Researcher: Let's start with the sequences. The target is the flagellar biosynthesis repressor FlbT from Alphaproteobacteria, possibly only one domain of it.

Target: MTLKLTLKPGERIAINGAVLVNGDRRAVFAVENQARILREKDILRPHEADSPAKQIYLPIMMMALEPEEKERFLPHYEARLTEFAEAVTDAAALQTCARLAAAVANEEFYLALTLCRRLIEFEKTRLAHVA

The binder is a nanobody, numbered sequentially along the chain as shown.

Starting nanobody: QVQLVESGGGLVQAGGSLRLSCAASGATFRIYVLTWFRQAPGKEREFVAAVLLNKIFKTYLPSVKGRFTISRDNAKNTVYLQMSSLKPEDTAVYYCGGYGPESDDDDDDYVYWGQGTQVTVSS

This is the structural model for those sequences.
């Protein structure tokens, strides 16, 4: 199955750990094989990690981009997840933490990012109710 | 292809202790996480505790922290739930669920389930 990627001018994309920055014009690519892709909207910059769940996301994203450097980022991920799980009382969020931990343990970093986005959404929903 | 069998339930007085077991057999490499749930009559199934089978990570429902301890014995493919300081509100059928690579991303997507074991705590 071929995946079609359309990139906006200047858009960043990560493919199999390589980060590409598109030029001045819209570009279209066909990806003909299995590839690990992280679109710009899923790339979190360090200054954007302004919540506990985003602080878990950041080291997982770095391990997805640089799997050879996994040991460098794993301790940061573990600390942030432990802190989050100790602070959260919602049963569904705790179950997601366990699933996320399993994904990281099996080096399924893109699945872990998907699960971590659920924790980010949990935070947004909780803040919306309180605010 | 994976079978989960719970045991260790029973009747116990408030303040007492019980140890539940979840024995896994078959293609157990397909399970990454074993999770205890419980369901009281007329209530929704509730997460209690989870443990990863290949890494050190455990998590607990806040109301059971300090009273319940989840552990594993990988040689026996068995996960335990040690319950102490039991309260009448802990009365429920306790289920063991298995999550792994074939599980869906949806919330209730545990692929493997045991039949449950009854825990009754009298006052």
């Amino acid at each position: 199955m071929t995946l079609k990627l359309t990139l906006k001018p200047g858009e960043r994309i990560a493919i199999n750990g390589a980060v590409l920055v598109n030029g001045d014009r819209r570009a279209v690519f066909a990806v003909e094989n299995q590839a690990r892709i992280l679109r710009e909207k899923d790339i979190l910059r360090p200054h954007e990690a302004d919540s506990p769940a985003k602080q878990i996301y950041l080291p997982i994203m770095m391990m997805a981009l640089e799997p050879e450097e996994k040991e460098r980022f794993l301790p940061h991920y573990e600390a942030r997840l432990t802190e989050f799980a100790e602070a959260v009382t919602d049963a569904a969020a705790l179950q997601t933490c366990a699933r996320l931990a399993a994904a990281v343990a099996n080096e399924e970093f893109y699945l872990a990012l998907t699960l971590c986005r659920r924790l980010i959404e949990f935070e947004k929903t909780r803040l919306a109710h309180v605010a | 292809q994976v079978q989960l069998v719970e045991s260790g339930g029973g009747l116990v007085q408030a303040g007492g202790s019980l140890r539940l077991s979840c024995a896994a057999s078959g293609a157990t490499f397909r399970i990454y996480v074993l999770t205890w749930f419980r369901q009281a009559p007329g209530k929704e199934r509730e997460f209690v505790a989870a443990v990863l089978l290949n890494k050190i990570f455990k998590t607990y429902l806040p109301s059971v922290k300090g009273r319940f301890t989840i552990s594993r014995d990988n040689a026996k493919n068995t996960v335990y739930l040690q319950m102490s300081s039991l309260k009448p509100e802990d009365t429920a059928v306790y289920y063991c669920g298995g999550y792994g690579p074939e599980s869906d991303d949806d919330d209730d997507d545990y692929v493997y389930w045991g039949q449950g074991t009854q825990v009754t705590v009298s006052s």

How does it sit?

Modeller: Mostly against helices. In CDR2, L52 and F57 lie on a greasy, alanine-rich patch of the target: L81, C97, A101 and A102. K55 reaches A105, and Y32 in CDR1 touches A102 and N106. Framework residues F37 and F47 cover Q95 and L94, and P62 meets T89. In CDR3, Y99 stacks against the target's R99, D105 and D109 form salt bridges with it, and Y110 rests on Q95. No binding was measured: these structures, and every effect we discuss, come out of a structure prediction model. A variant replaces the best design so far only if it is predicted to be better.

Researcher: Take L52→F + D105→G. L52 packs against A101 and A102, and D105 pairs with R99. Verdict?

Modeller: Detrimental, by prediction. Neither new residue settles into a trustworthy position. Glycine has no charge to offer R99, which may be part of the problem. The starting design stays.

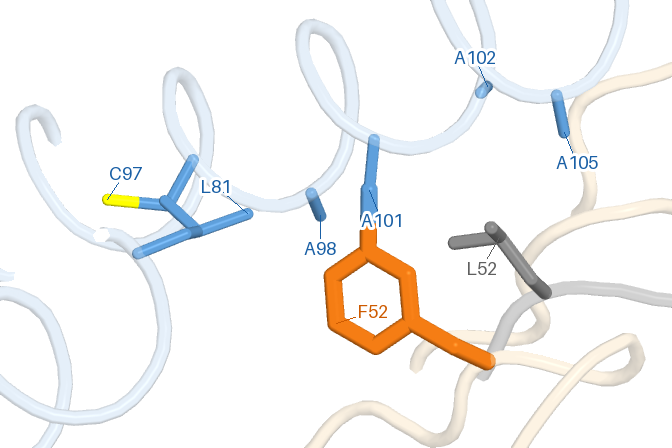
L52→F in close-up: old side chain gray, new one orange, and target residues L81, C97, A98, A101, A102 and A105 blue. In every panel, a dashed line is a polar contact in that particular model; a bond that most other predictions lack is treated as absent in the text.

Researcher: Hypothetically, would V33→W + L52→V make this binder worse at binding the target or better? V33 only grazes A98 and A102; L52 lies on A101 and A102.

Modeller: Worse, according to the model, which can't place W33 or V52 reliably. Tryptophan is far larger than valine and may crowd the alanines. The start is still the best design so far.

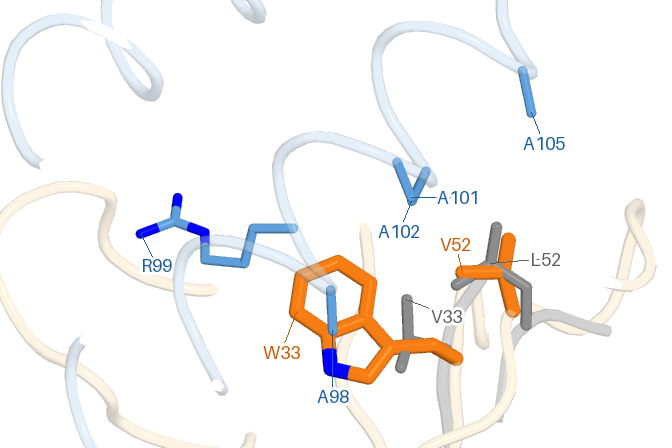
L52→V and V33→W beside the target's A98, R99, A101, A102 and A105.

Researcher: Does T59→Y + D107→E leave binding intact? T59 makes light contact with L94 and A98, D107 with R99 and R118.

Modeller: No, it is predicted to impair binding, and the modelled interface becomes too uncertain to read. D107→E keeps the charge, so the bulk of tyrosine at 59 is the likelier culprit, though the two weren't separated. Nothing is carried forward.

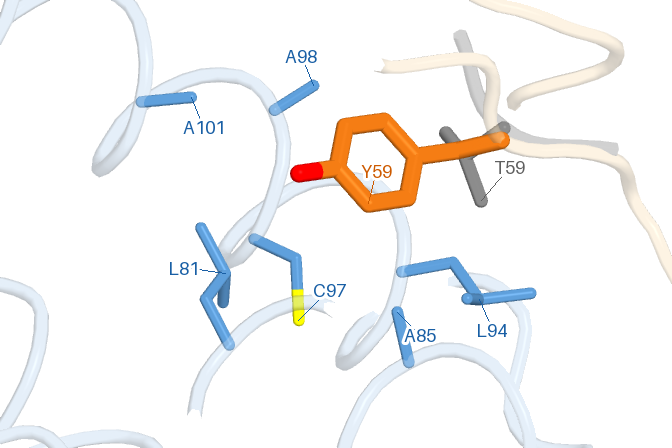
T59→Y and the target residues around it: L81, A85, L94, C97, A98 and A101.

Researcher: Would D105→S + Y110→K be a gain or a loss for binding to the target? That replaces a salt bridge to R99 and a tyrosine on Q95.

Modeller: A loss, the model expects. S105 and K110 have no dependable placement. Serine can't supply the negative charge that D105 offered R99, a plausible reason. The start remains in place.

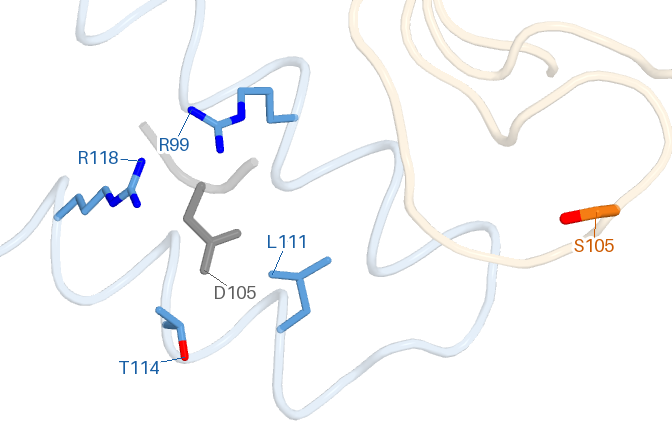
D105→S near the target's R99, L111, T114 and R118, with the variant laid onto the earlier design's pose.

Researcher: Rate K55→D + F57→H: helps, hurts, or neutral? K55 touches A105, while F57 covers L81, C97 and A101.

Modeller: Hurts, in the prediction, with no firm pose for either residue. Histidine is smaller and more polar than phenylalanine, so it probably suits that greasy patch less well. The best design so far is unchanged.

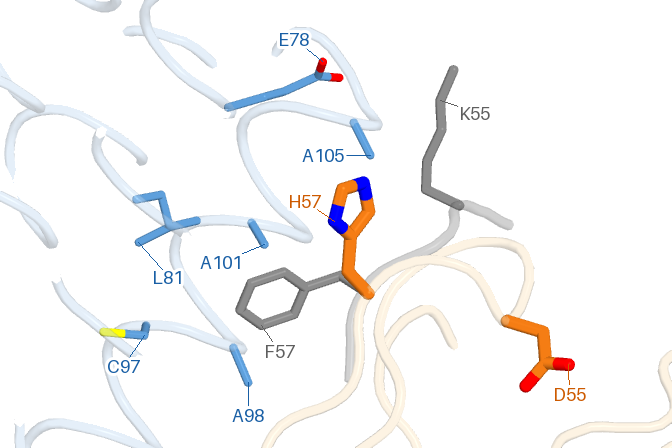
F57→H and K55→D near the target's E78, L81, C97, A98, A101 and A105, with the variant laid onto the earlier design's pose.

Researcher: Now both acids that pair with R99 change at once: D105→L + D109→W. Does that weaken binding?

Modeller: Yes, it's predicted to. The model finds no reliable arrangement for L105 or W109. Two uncharged side chains leave R99 without either of those salt bridges, which fits the result. The variant is dropped.

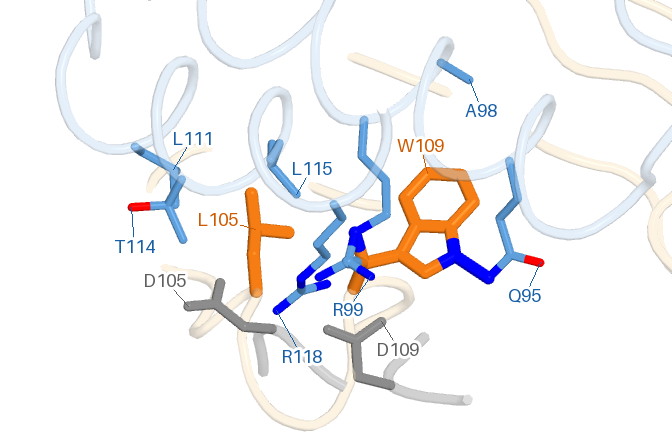
D105→L and D109→W, drawn with the target's Q95, A98, R99, L111, T114, L115 and R118.

Researcher: Verdict on Y99→S + Y110→L? The tyrosines lie on R99 and Q95 respectively.

Modeller: Detrimental, again as a prediction, and the new contacts can't be trusted. Serine is small and has no aromatic ring to lay against R99, a likely part of the cost. The start stays.

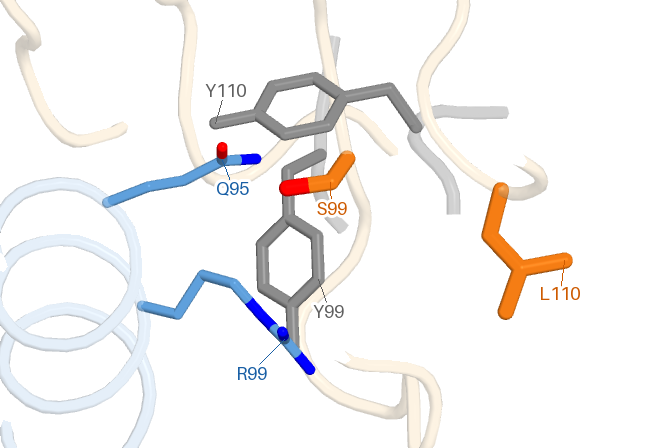
Y99→S and Y110→L next to the target's Q95 and R99.

Researcher: Hypothetically, would Y32→L + D105→E make the binder worse or better? Y32 touches A102 and N106; D105 holds R99.

Modeller: Neither better nor worse, as far as the model can tell. L32 keeps both of the old contacts. E105 leaves the salt bridge and rests on L111 instead. F57 gains A85 and L61 gains A91, but K55 loses A105. Gains and losses seem to cancel, and a tie isn't carried forward.

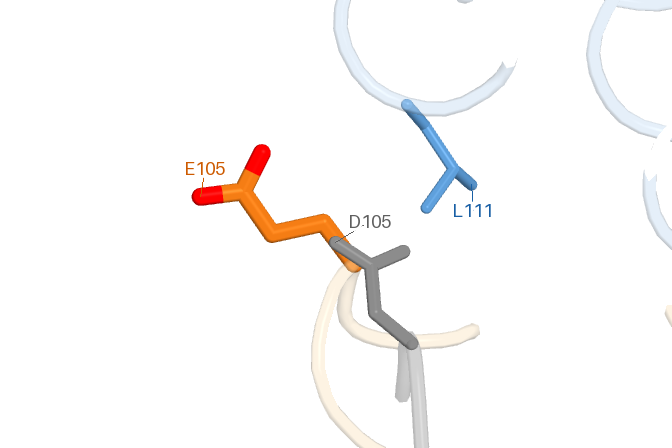
D105→E beside the target's L111, with the old binder laid onto the new pose.

Researcher: Does Y99→D + Y110→Q leave binding intact? Again, the old side chains lie on R99 and Q95.

Modeller: No, the prediction is that it impairs binding, with no clear position for D99 or Q110. Aspartate could attract R99 by charge, but it lacks tyrosine's broad ring, and that may matter more. The start holds.

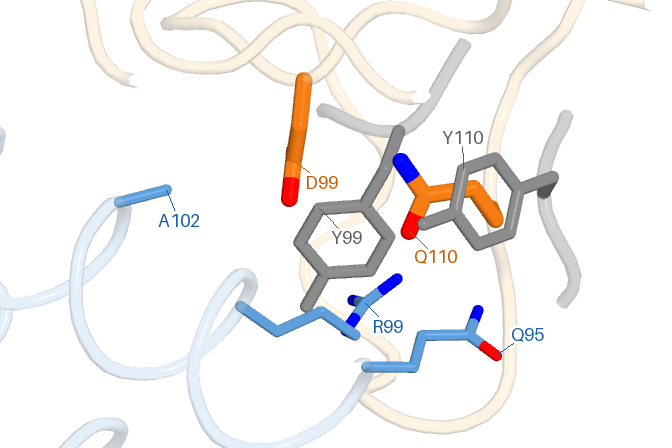
Y99→D and Y110→Q, with the target's Q95, R99 and A102.

Researcher: Here's a gentler pair, Y32→F + T59→S. Y32 sits on A102 and N106, and T59 brushes L94 and A98. A gain or a loss?

Modeller: A loss, on the model's ranking, and the interface is no longer confidently placed. The contacts don't explain it. Phenylalanine lacks tyrosine's hydroxyl, but so does leucine, which held even at 32 alongside D105→E. The variant is not kept.

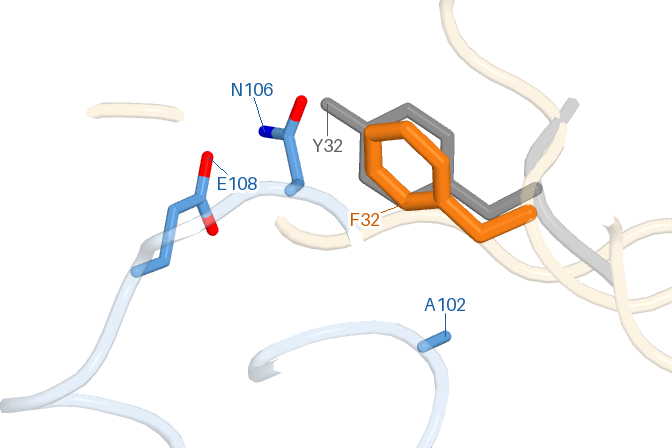
Y32→F and the target residues A102, N106 and E108.

Researcher: Rate A50→V + D104→N. A50 just reaches A98, and D104 has no lasting contact with the target.

Modeller: Hurts, the model predicts, and neither replacement is placed with confidence. Valine's extra bulk near A98 might be unwelcome, but the contacts offer little support for any explanation. The best design so far is still the start.

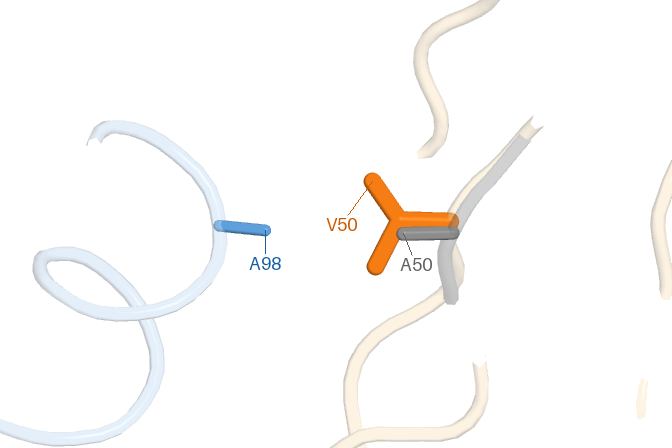
A50→V near the target's A98, with the variant laid onto the earlier design's pose.

Researcher: Does Y99→L + Y110→Q weaken binding? It's the same pair of tyrosines, over R99 and Q95.

Modeller: Yes, it does in the prediction, and no contacts can be assigned with confidence. Leucine is greasy but not aromatic, so it may be a poorer partner for a charged arginine. We stay with the start.

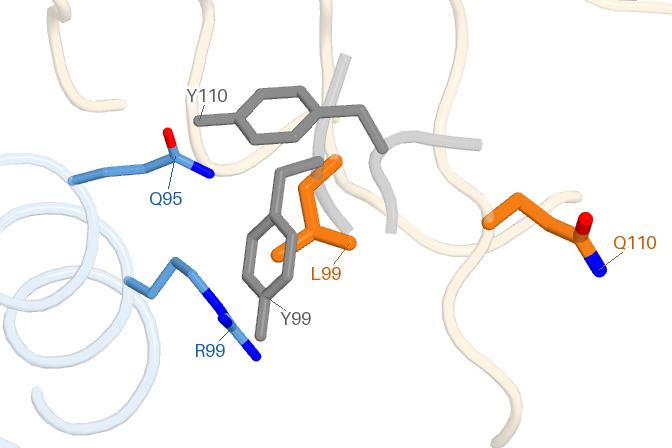
Y99→L and Y110→Q near the target's Q95 and R99, with the variant laid onto the earlier design's pose.

Researcher: Verdict on L52→V + Y110→Q? L52 lies on A101 and A102, Y110 on Q95.

Modeller: Beneficial, and by a large predicted margin. V52 packs against A98 and A102, while Q110 only skims Q95 and R99. Elsewhere, V33 gains A98 and N54 hydrogen-bonds to N106. The smaller valine may let the binder settle better on the alanines. Each mutation also appeared in variants that lost, so neither can claim the credit alone. Both are carried forward in the new best design so far.

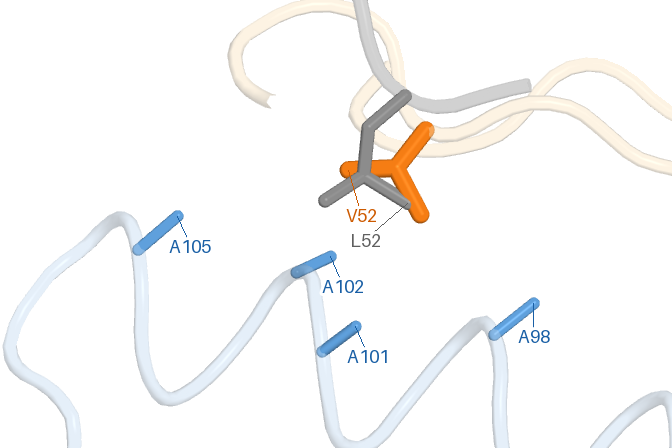
L52→V beside the target's A98, A101, A102 and A105.

Researcher: From that design, would Y32→V + D108→G make binding worse or better? Y32 now touches N106. D108 has salt bridges to R99 and R118, plus a backbone hydrogen bond to R99.

Modeller: Worse, and the predicted drop is large. Neither V32 nor G108 has a dependable pose. Glycine removes the acid that faced two arginines, probably a serious loss, though Y32→V may contribute. The L52→V + Y110→Q design stays.

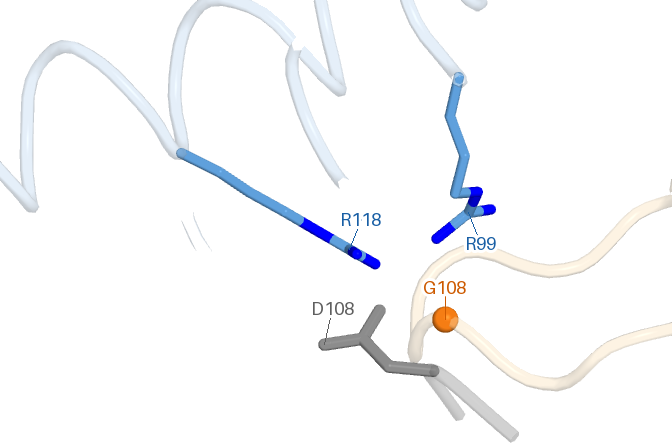
D108→G between the target's R99 and R118.

Researcher: Does Y99→H + D106→E leave binding intact? Y99 is on R99, and D106 barely meets R118.

Modeller: No, it is predicted to impair binding badly. H99 still packs against R99, and V52 even picks up A101, but E106 has no steady contact and D108 loses its salt bridges to both R99 and R118. Losing those charge pairs is the likeliest reason. The variant is set aside.

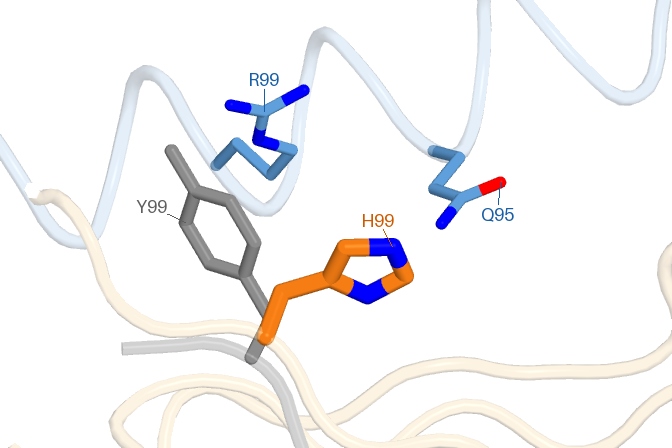
Y99→H with the target's Q95 and R99.

Researcher: Would F29→S + Y99→E be a gain or a loss? F29 has no steady contact with the target; Y99 packs on R99.

Modeller: A loss, and a large one by prediction. E99 both packs against R99 and forms a salt bridge with it, Y32 hydrogen-bonds to N106, and V52 reaches A101. Against that, D108 loses its salt bridge to R99, D105 its backbone hydrogen bond to R118, and N54 its bond to N106. The new acid may compete with D108 for R99. The best design so far doesn't change.

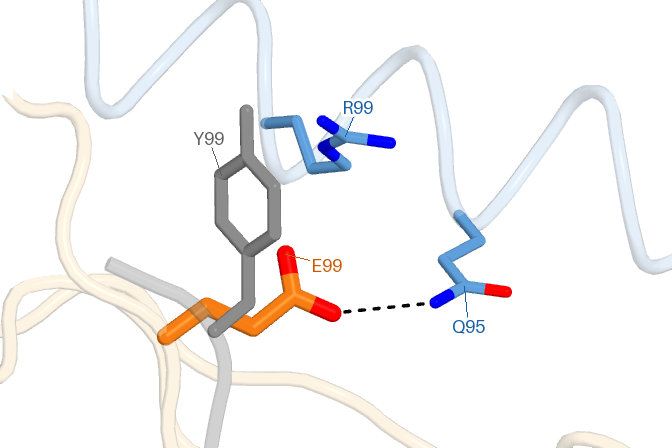
Y99→E facing the target's Q95 and R99.

Researcher: Rate N54→L + D105→E. N54 hydrogen-bonds to N106, and D105 bonds to R118 through its backbone.

Modeller: Helps, the model predicts, by a plain margin. L54 swaps the hydrogen bond for packing on A105 and N106, E105 keeps the backbone bond to R118, and V52 adds A101. A greasy leucine probably suits the alanine-rich surface, though the two mutations weren't tested apart. Both are carried forward.

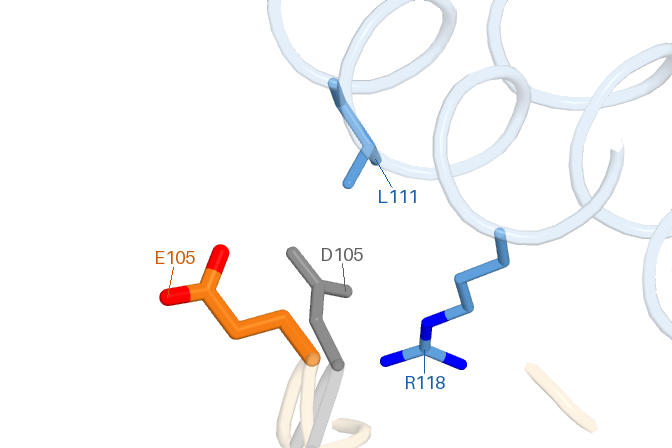
D105→E near the target's L111 and R118.

Researcher: On top of that, does Y99→E + D104→S weaken binding? Y99 packs on R99; D104 has no steady contact.

Modeller: Yes, severely, in the model's estimate. E99 makes a salt bridge with R99, but D108 loses its backbone bond to R99 and its salt bridge to R118. S104 touches nothing steadily. An added acid at 99 seems to disturb D108's hold on the arginines. The variant is rejected.

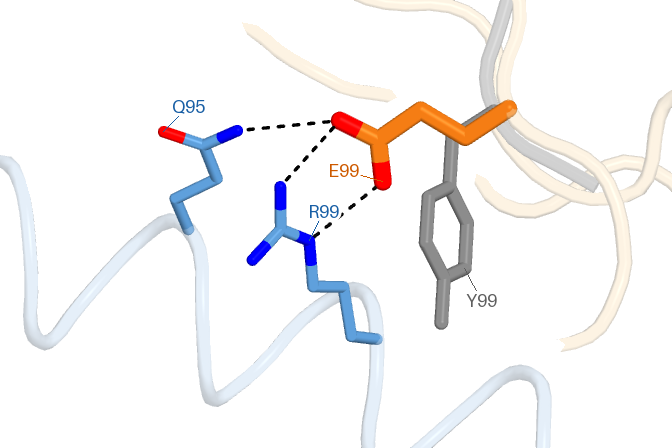
Y99→E, shown with the target's Q95 and R99.

Researcher: So which design comes out on top?

Modeller: The one carrying L52→V, N54→L, D105→E and Y110→Q. It is predicted to be far better than the start, with moderate confidence in its interface.

Final nanobody: QVQLVESGGGLVQAGGSLRLSCAASGATFRIYVLTWFRQAPGKEREFVAAVVLLKIFKTYLPSVKGRFTISRDNAKNTVYLQMSSLKPEDTAVYYCGGYGPESDEDDDDQVYWGQGTQVTVSS

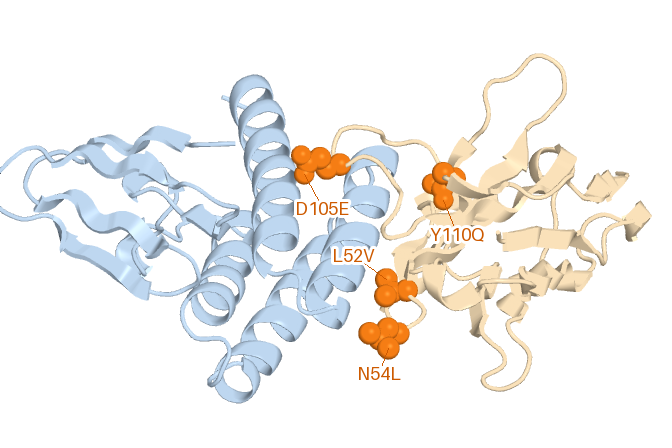
The whole final complex, target pale blue and binder pale orange, with the side chains that differ from the start as orange spheres.

Researcher: What does this target want from a binder?

Modeller: The predictions favor compact, greasy side chains over the alanine-rich helices: V33 and V52 near A98 to A102, L54 on A105, and F57 across L81, C97, A98 and A101. Large additions at 33 or 59 appeared only in variants that lost.

At the arginines, they favor an aromatic tyrosine at 99 and an acid at 108. Serine, aspartate, leucine, histidine and glutamate at 99 all came with losses, always alongside another mutation. Histidine and glutamate still touched R99, so contact there isn't enough if D108 loses its grip. At 105, glutamate is acceptable, while glycine, serine and leucine appeared only in losing variants. Its final contact with R118 is through the backbone, so the value of its charge is unsettled.

Y32 is best kept: leucine tied, but phenylalanine and valine came with losses. Glutamine at 110 belongs to the improved design, yet it didn't rescue changes at Y99. At the edges, K55 and K65 form modelled salt bridges with E78 and E86, so positive charge looks worth keeping there. Since every variant paired two mutations, these are leanings to test one at a time.